Substitutions in a minibinder against a tick lipocalin

The target is a lipocalin from Rhipicephalus zambeziensis.

Target sequence: MKLYLAFLSMNAFVLVHITGEIISTGCLADTLPASSNDTIYLVGYSLQLSLSNVMCVSSKFKERTDSGVKRFLTLAYIDTQTKKWVSEGRLFTVQFAEKDPLILKLNITGMPEQWKSLTGANSSYIVMYYNNDVMILSDRKRGYADEDRPVCSLWAKEKYKYHPEKITGLANISFHDNCAQPTFVPFDGTCWW

Starting binder, 63 residues: EPEIIDIDDYDNVILRPDDDGDDDTLIAELENDDPDDPDGRRVVRARLRKDGKLTVIEYLVPN

Predicted structure:
């Protein structure tokens, strides 16, 4: 019953939850952007995350691990001493964790504390929505009140790097309806990476 | 002829403007966390290619 129904609408997390035997397939690698071989770009976020002095945030795939992937995270910021843009990249590890039948959690390790302060990055995220091209990460599930919307980040593959406003359908609806102060932050071609 | 460095081969990368060079020149600090790699840390003056790799102009002495 499980695999045939899954090919139309389900992700690897849901398949693993239903059957327990699908975790080794690679369906997650094909559908979740963070798990894919593709570069992903931070093209939107909740305004509360306003990364003053940080821009050009992207992540490249490095290698697969038993429980996830190693990725390279890049960003640019203004050096306080020189007042010029600096770009940095660092390797980090993403582990995929089951939390709920339909909720995938990402656990992040290998990121220096200085980078967590600079970026507002957490050690874990909930995947609020994803498809082959787009994913929305959040710090928690949405509550009942509008002011209880979580802080989110919107990540996309190359297709939407410069034009996140062209993201349509459930991806756009989920970002707009479920995230606090959703704001697009497209790349503009000035980034070194 | 010119040496090409792929940034993707390194675990830690810092790119900054080259104050002494052209607008297209940068200083790259490249590092791997492998203690057995004798080339695990490099500092180069380079140009960034369209494909995201570096064309090395000059190797610099790490501080």
């Amino acid at each position: 019953m499980k695999l045939y129904l899954a090919f139309l609408s389900m992700n690897a997390f849901v398949l693993v939850h239903i059957t327990g035997e699908i975790i080794s397939t690679g369906c997650l690698a094909d559908t979740l952007p963070a798990s894919s071989n593709d570069t992903i770009y931070l093209v939107g976020y909740s305004l509360q995350l306003s990364l003053s002095n940080v821009m050009c945030v992207s992540s490249k795939f490095k290698e697969r691990t038993d429980s996830g992937v190693k990725r390279f995270l890049t960003l640019a910021y203004i050096d306080t001493q020189t007042k010029k843009w600096v770009s940095e990249g660092r390797l980090f590890t993403v582990q995929f964790a089951e939390k709920d039948p339909l909720i995938l959690k990402l656990n992040i390790t290998g990121m220096p504390e200085q980078w967590k302060s600079l970026t507002g990055a957490n050690s874990s995220y909930i995947v609020m929505y994803y498809n082959n091209d787009v994913m929305i990460l959040s710090d928690r599930k949405r509550g009942y009140a509008d002011e209880d919307r979580p802080v989110c980040s919107l990540w996309a593959k190359e297709k939407y790097k410069y034009h996140p406003e062209k993201i349509t359908g459930l991806a756009n609806i989920s970002f707009h309806d479920n995230c606090a102060q959703p704001t697009f932050v497209p790349f503009d071609g000035t980034c070194w990476w | 002829e010119p040496e090409i460095i792929d940034i993707d081969d390194y675990d830690n990368v810092i790119l900054r403007p080259d104050d002494d060079g052209d607008d297209d020149t940068l200083i790259a600090e490249l590092e791997n966390d492998d203690p057995d790699d004798p080339d695990g840390r490099r500092v180069v003056r380079a140009r960034l290619r369209k494909d995201g790799k570096l064309t090395v102009i000059e190797y610099l002495v790490p501080n």

The structures and effects described here are all predictions from a model, unverified by measurement.

The first design carries D9→E, and its predicted affinity falls sharply below that of the parent, the best design so far. In a binder loop, D9 only grazes the target's K62. Glutamate keeps the charge and adds one methylene, yet the complex can no longer be modelled reliably. So light a contact does not explain the loss.

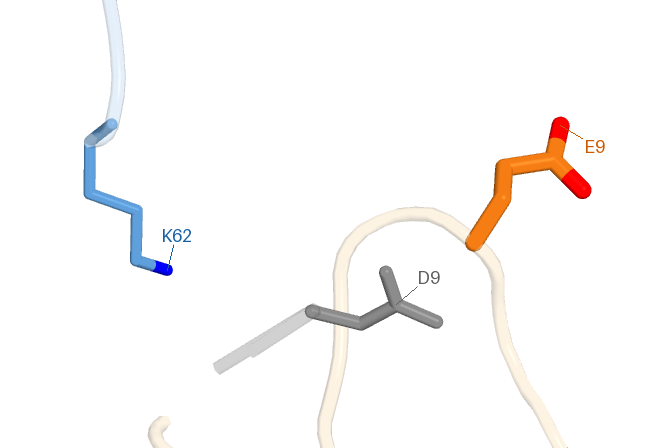
D9→E overlaid on the parent's pose near K62, with old side chains gray, new ones orange and target residues blue. The close-ups each come from a single predicted structure, whose polar contacts are dashed; the text counts only contacts that most of the models share.

Against the parent, N12→D + R16→I + D19→E likely loses on binding. In the parent's first strand, N12 hydrogen-bonds to the target's R90 and R16 brushes V86 and W192, while D19, in a loop, pairs with the target's K84. The new design has no dependable pose, and no single substitution can be blamed.

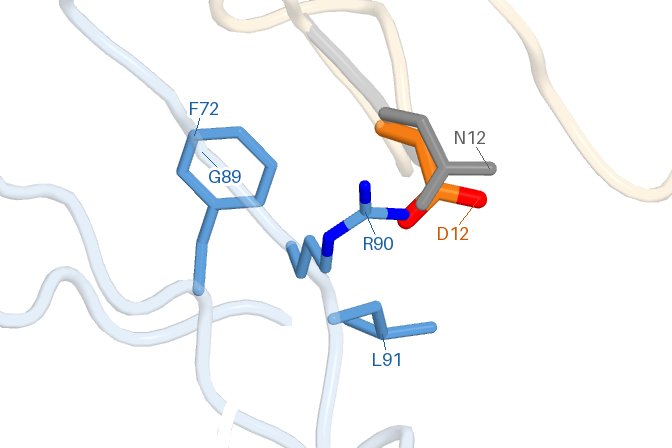
N12→D beside the target's F72, G89, R90 and L91.

With Y10→H + V13→T + L15→E, the modelled grip is probably far looser. The parent's Y10 hydrogen-bonds through its backbone to the target's K62. V13 and L15 make backbone bonds to the target's G89 and S87 and rest their side chains on its aromatic residues, V13 on F72 and W193, L15 on W192 and W193. No clear pose emerges, plausibly because a hydroxyl and a carboxylate suit this nonpolar surface poorly.

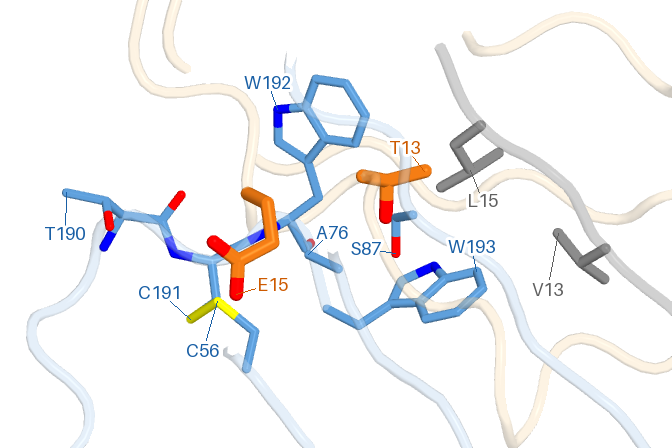
V13→T and L15→E overlaid on the parent's pose, near the target's S87, W192 and W193.

Predicted binding after E1→M + L15→M + E31→R is on par with the parent's, so the starting design stays. Binder positions 1 and 31 make no lasting contact before or after. M15 keeps leucine's backbone bond and tryptophan contacts and also lies against the target's S87, while the binder's R16 gains a salt bridge to D79 and packing against V86. A flexible nonpolar chain appears acceptable at 15.

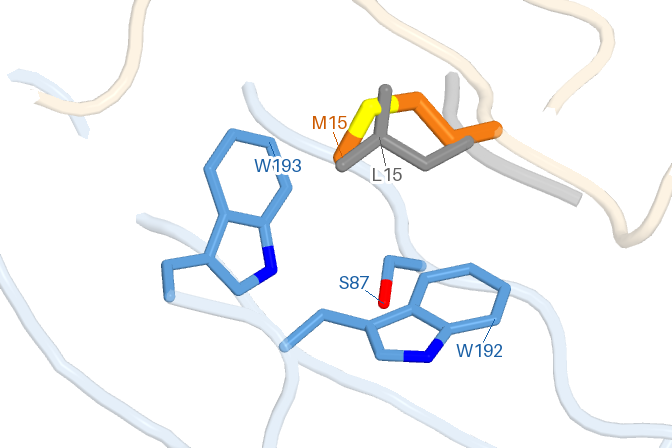
L15→M beside the target's S87, W192 and W193.

N12→H renders the binder stickier in the model, and this design becomes the parent. Asparagine bonded only to the target's R90, whereas histidine hydrogen-bonds to both E88 and R90 and packs against them. The binder's R16 also pairs with D79. The imidazole ring can both donate and accept hydrogen bonds, which may suit a spot between opposite charges.

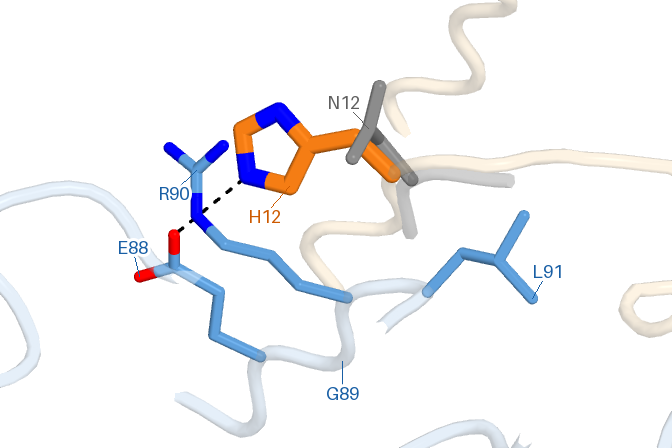
N12→H beside the target's E88, G89, R90 and L91.

With D8→M + I14→V + L15→M, predicted affinity improves greatly, and all three are carried forward. Binder loop position 8 trades a salt bridge with the target's K60 for packing against K60, K62 and F72, keeping its backbone bond to K62. Lysine's long hydrocarbon stem can be a good partner for methionine. V14 still rests on the target's E88, and M15 contacts S87 and W193. The binder's D9 gains a salt bridge to K62, while D11 loses its packing on L91, and H12 its packing on E88 and bond to R90. The new packing at 8 is a plausible source of the gain, but it is not tested alone.

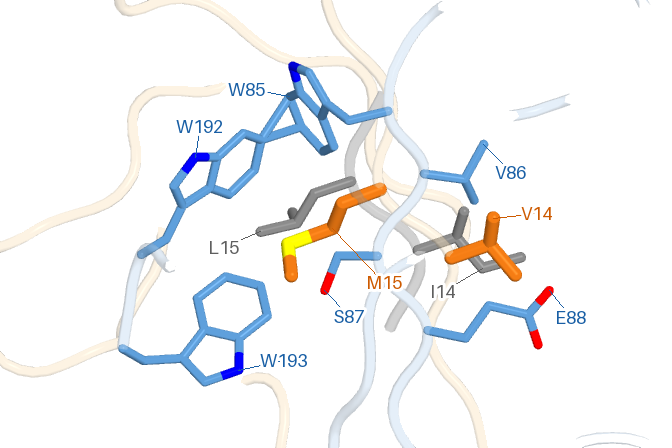
L15→M and I14→V beside the target's W85 to E88, W192 and W193.

Against this parent, I7→P likely ties on binding and is not kept. The binder's loop residue exchanges contact with the target's F72 for contact with W193, so one aromatic partner may serve about as well as the other.

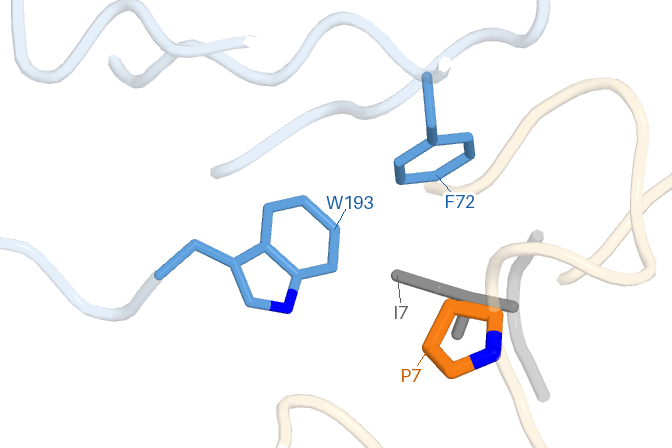
I7→P with the target's F72 and W193.

The design with I7→V + D11→N + V13→M is probably indistinguishable from the parent in modelled affinity. V7 and M13 each keep the target's F72 and add W193, and the strand's backbone bonds to L91 and G89 persist. The binder's H12 regains packing on E88, but M8 loses its backbone bond to K62. The added aromatic contact brings no net advantage, and the parent stays.

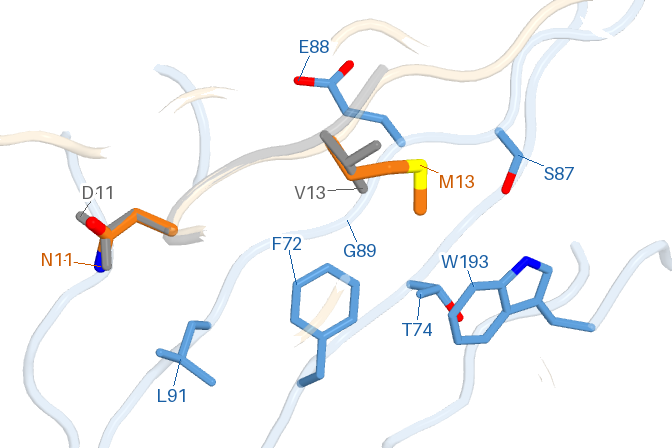
V13→M and D11→N near the target's F72, G89, L91 and W193.

Computed binding after Y10→R + P17→R + D37→A also matches the parent's, and none is kept. Binder position 10 skims the target's F72 and L91 with either side chain, and 37 has no steady partner. R17 only brushes W85 and W192, where proline lay against W85. These positions seem to tolerate quite different chemistry.

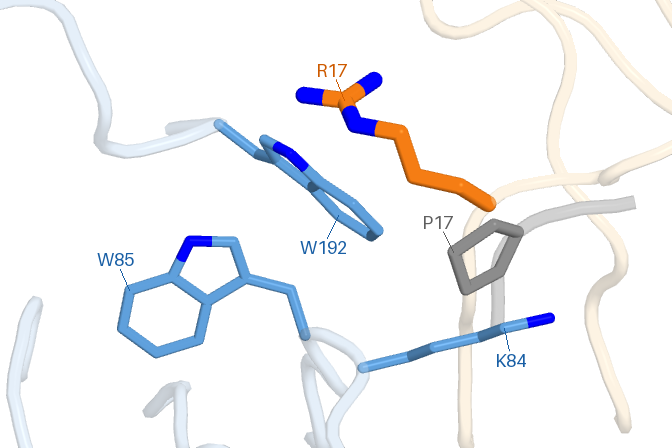
P17→R near the target's K84, W85 and W192.

M8→L + V13→T + D33→R leaves the binder far less sticky in the model. L8 keeps the target's K60 and F72 but no longer packs against K62. T13 adds a hydrogen bond to the G89 backbone, yet places a polar group near F72. In a binder loop, D33 had a salt bridge to the target's R90, and R33 sets a like charge there instead. The binder's R16 loses D79 and V86, although H12 recovers contacts with E88 and R90. Repulsion is a reasonable suspect, but any of the three could contribute.

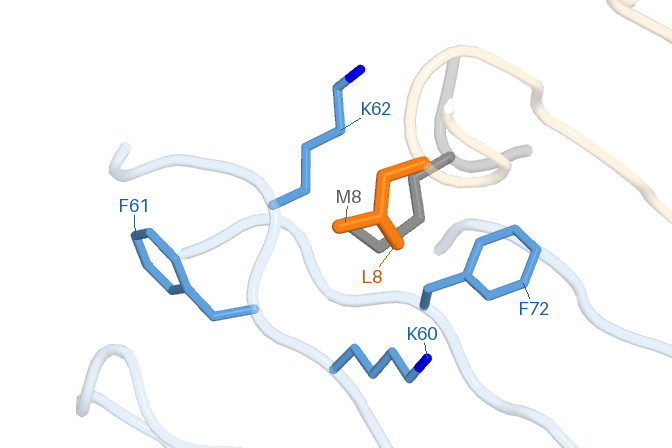
M8→L beside the target's K60, F61, K62 and F72.

With D9→Y + D33→Q + L48→F, predicted affinity drops steeply. The substitutions remove the binder's charges that paired with the target's K62 and R90, and enlarge a residue in its third strand that rested on W192 and W193. Lost attraction or crowding could be responsible, but the pose is too uncertain to tell.

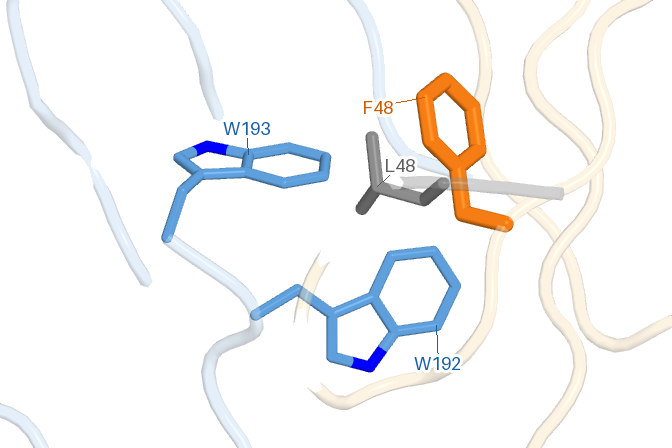
L48→F overlaid on the parent's pose, beside the target's W192 and W193.

Against the parent, T25→A likely loses heavily on binding, and no trustworthy pose remains. This binder loop residue has no steady contact with the target, so the interface offers no explanation. Threonine may help support the binder's own shape.

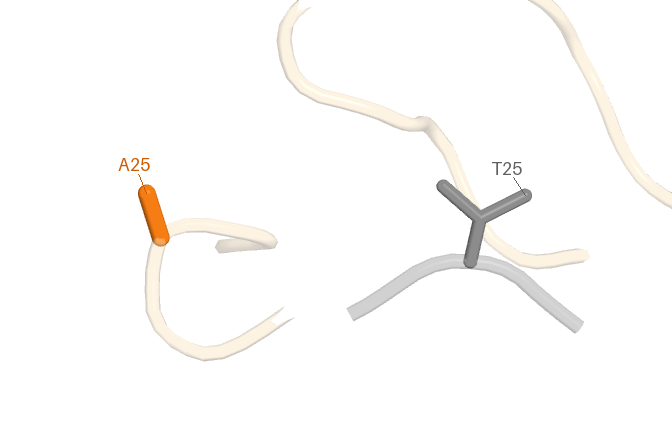
T25→A overlaid on the parent's pose, with no target residue close enough to draw.

The design with Y10→L + D11→Y + M15→F is probably looser in the modelled complex. L10 remains peripheral. Y11 keeps the backbone bond to the target's L91 and adds a hydrogen bond and packing with R90, while F15 adds W192 to methionine's partners. The binder's D9, however, loses its salt bridge to K62, which may outweigh what the new rings offer.

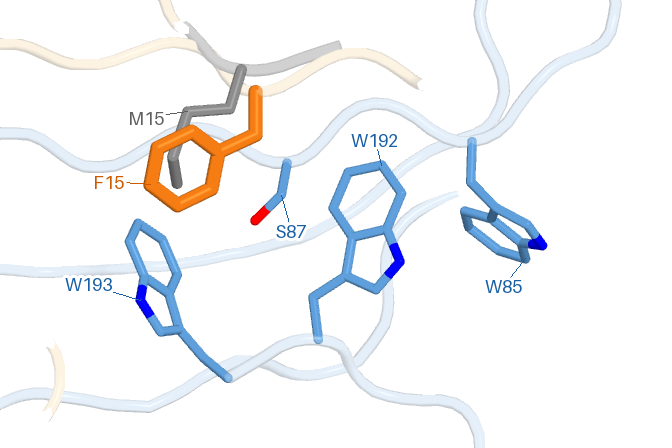
M15→F beside the target's W85, S87, W192 and W193.

Predicted binding after D9→Y alone is far worse than the parent's, with no reliable pose. Tyrosine cannot form aspartate's salt bridge to the target's K62, and this substitution could account for the earlier loss that included it. Since glutamate also fared badly, aspartate's short length or its effect on the binder's loop probably matters beyond charge.

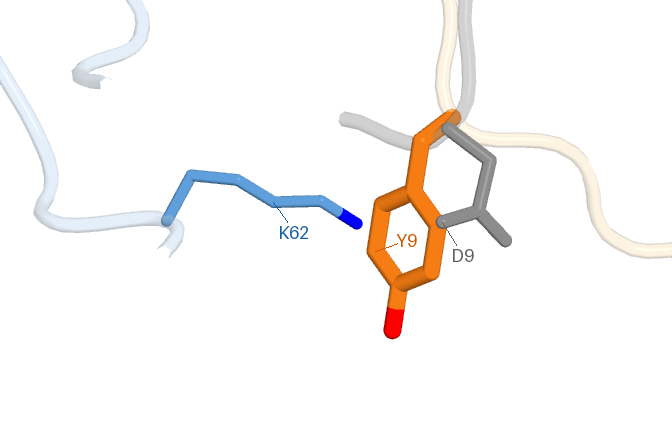
D9→Y overlaid on the parent's pose, near the target's K62.

I7→F + V14→N + L26→Y makes the binder less sticky in the model. F7 adds the target's W193 to F72, N14 adds a hydrogen bond to E88, and Y26, in the binder's second strand, settles against W192, which leucine only grazed. Meanwhile the binder's M15 loses its packing on S87, and R16 loses D79 and V86. The new contacts may come at the cost of the first strand's fit.

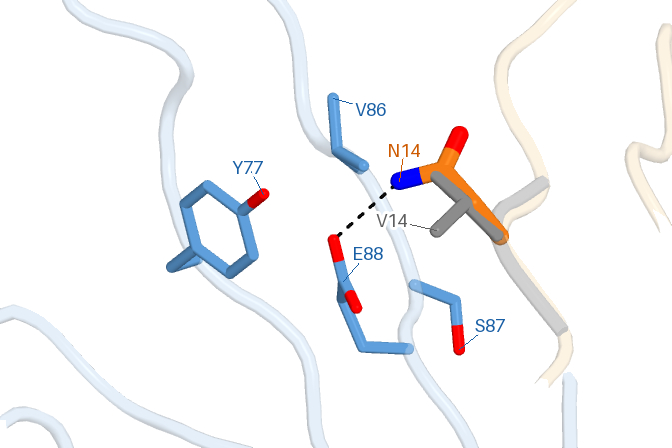
V14→N beside the target's Y77, V86, S87 and E88.

With I57→L, predicted affinity is maintained and the parent stays. Neither isomer, in the binder's fourth strand, makes steady contact with the target, consistent with a neutral exchange.

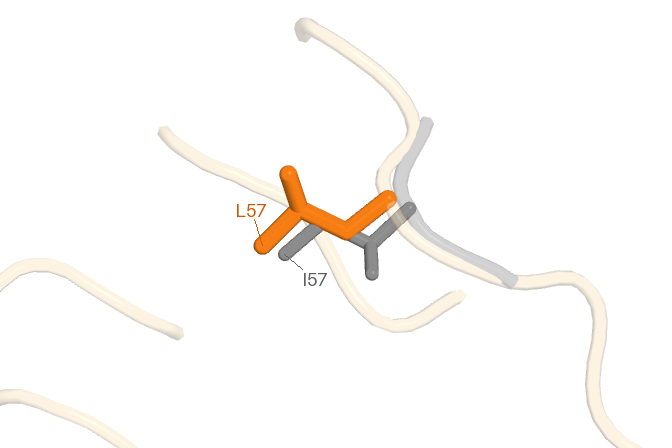
I57→L, with no target residue close enough to draw.

The best design combines D8→M + N12→H + I14→V + L15→M. It is predicted to bind far better than the starting design, with a confidently modelled interface.

Its sequence: EPEIIDIMDYDHVVMRPDDDGDDDTLIAELENDDPDDPDGRRVVRARLRKDGKLTVIEYLVPN

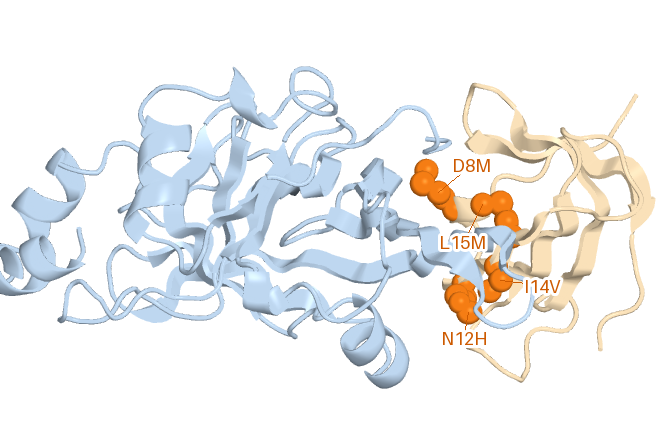
The final complex, with the target pale blue, the binder pale orange and side chains that differ from the start as orange spheres.

The predictions favor a binder strand whose positions 11, 13 and 15 make backbone bonds to the target's L91, G89 and S87. Nonpolar side chains at binder positions 7, 13, 15 and 48 cover the target's F72, W192 and W193. Methionine at 8 lies across K60, K62 and F72, histidine at 12 meets E88 and R90, and valine at 14 rests on E88. Around these, the binder's D9, R16, D19 and D33 pair with the target's K62, D79, K84 and R90, respectively.

The predictions most clearly disfavor replacing the binder's D9 or T25. On the weaker evidence of combined substitutions, they also disfavor polar residues at 13 and 15, a positive charge facing the target's R90, and extra aromatic bulk whose new contacts come with the loss of existing salt bridges.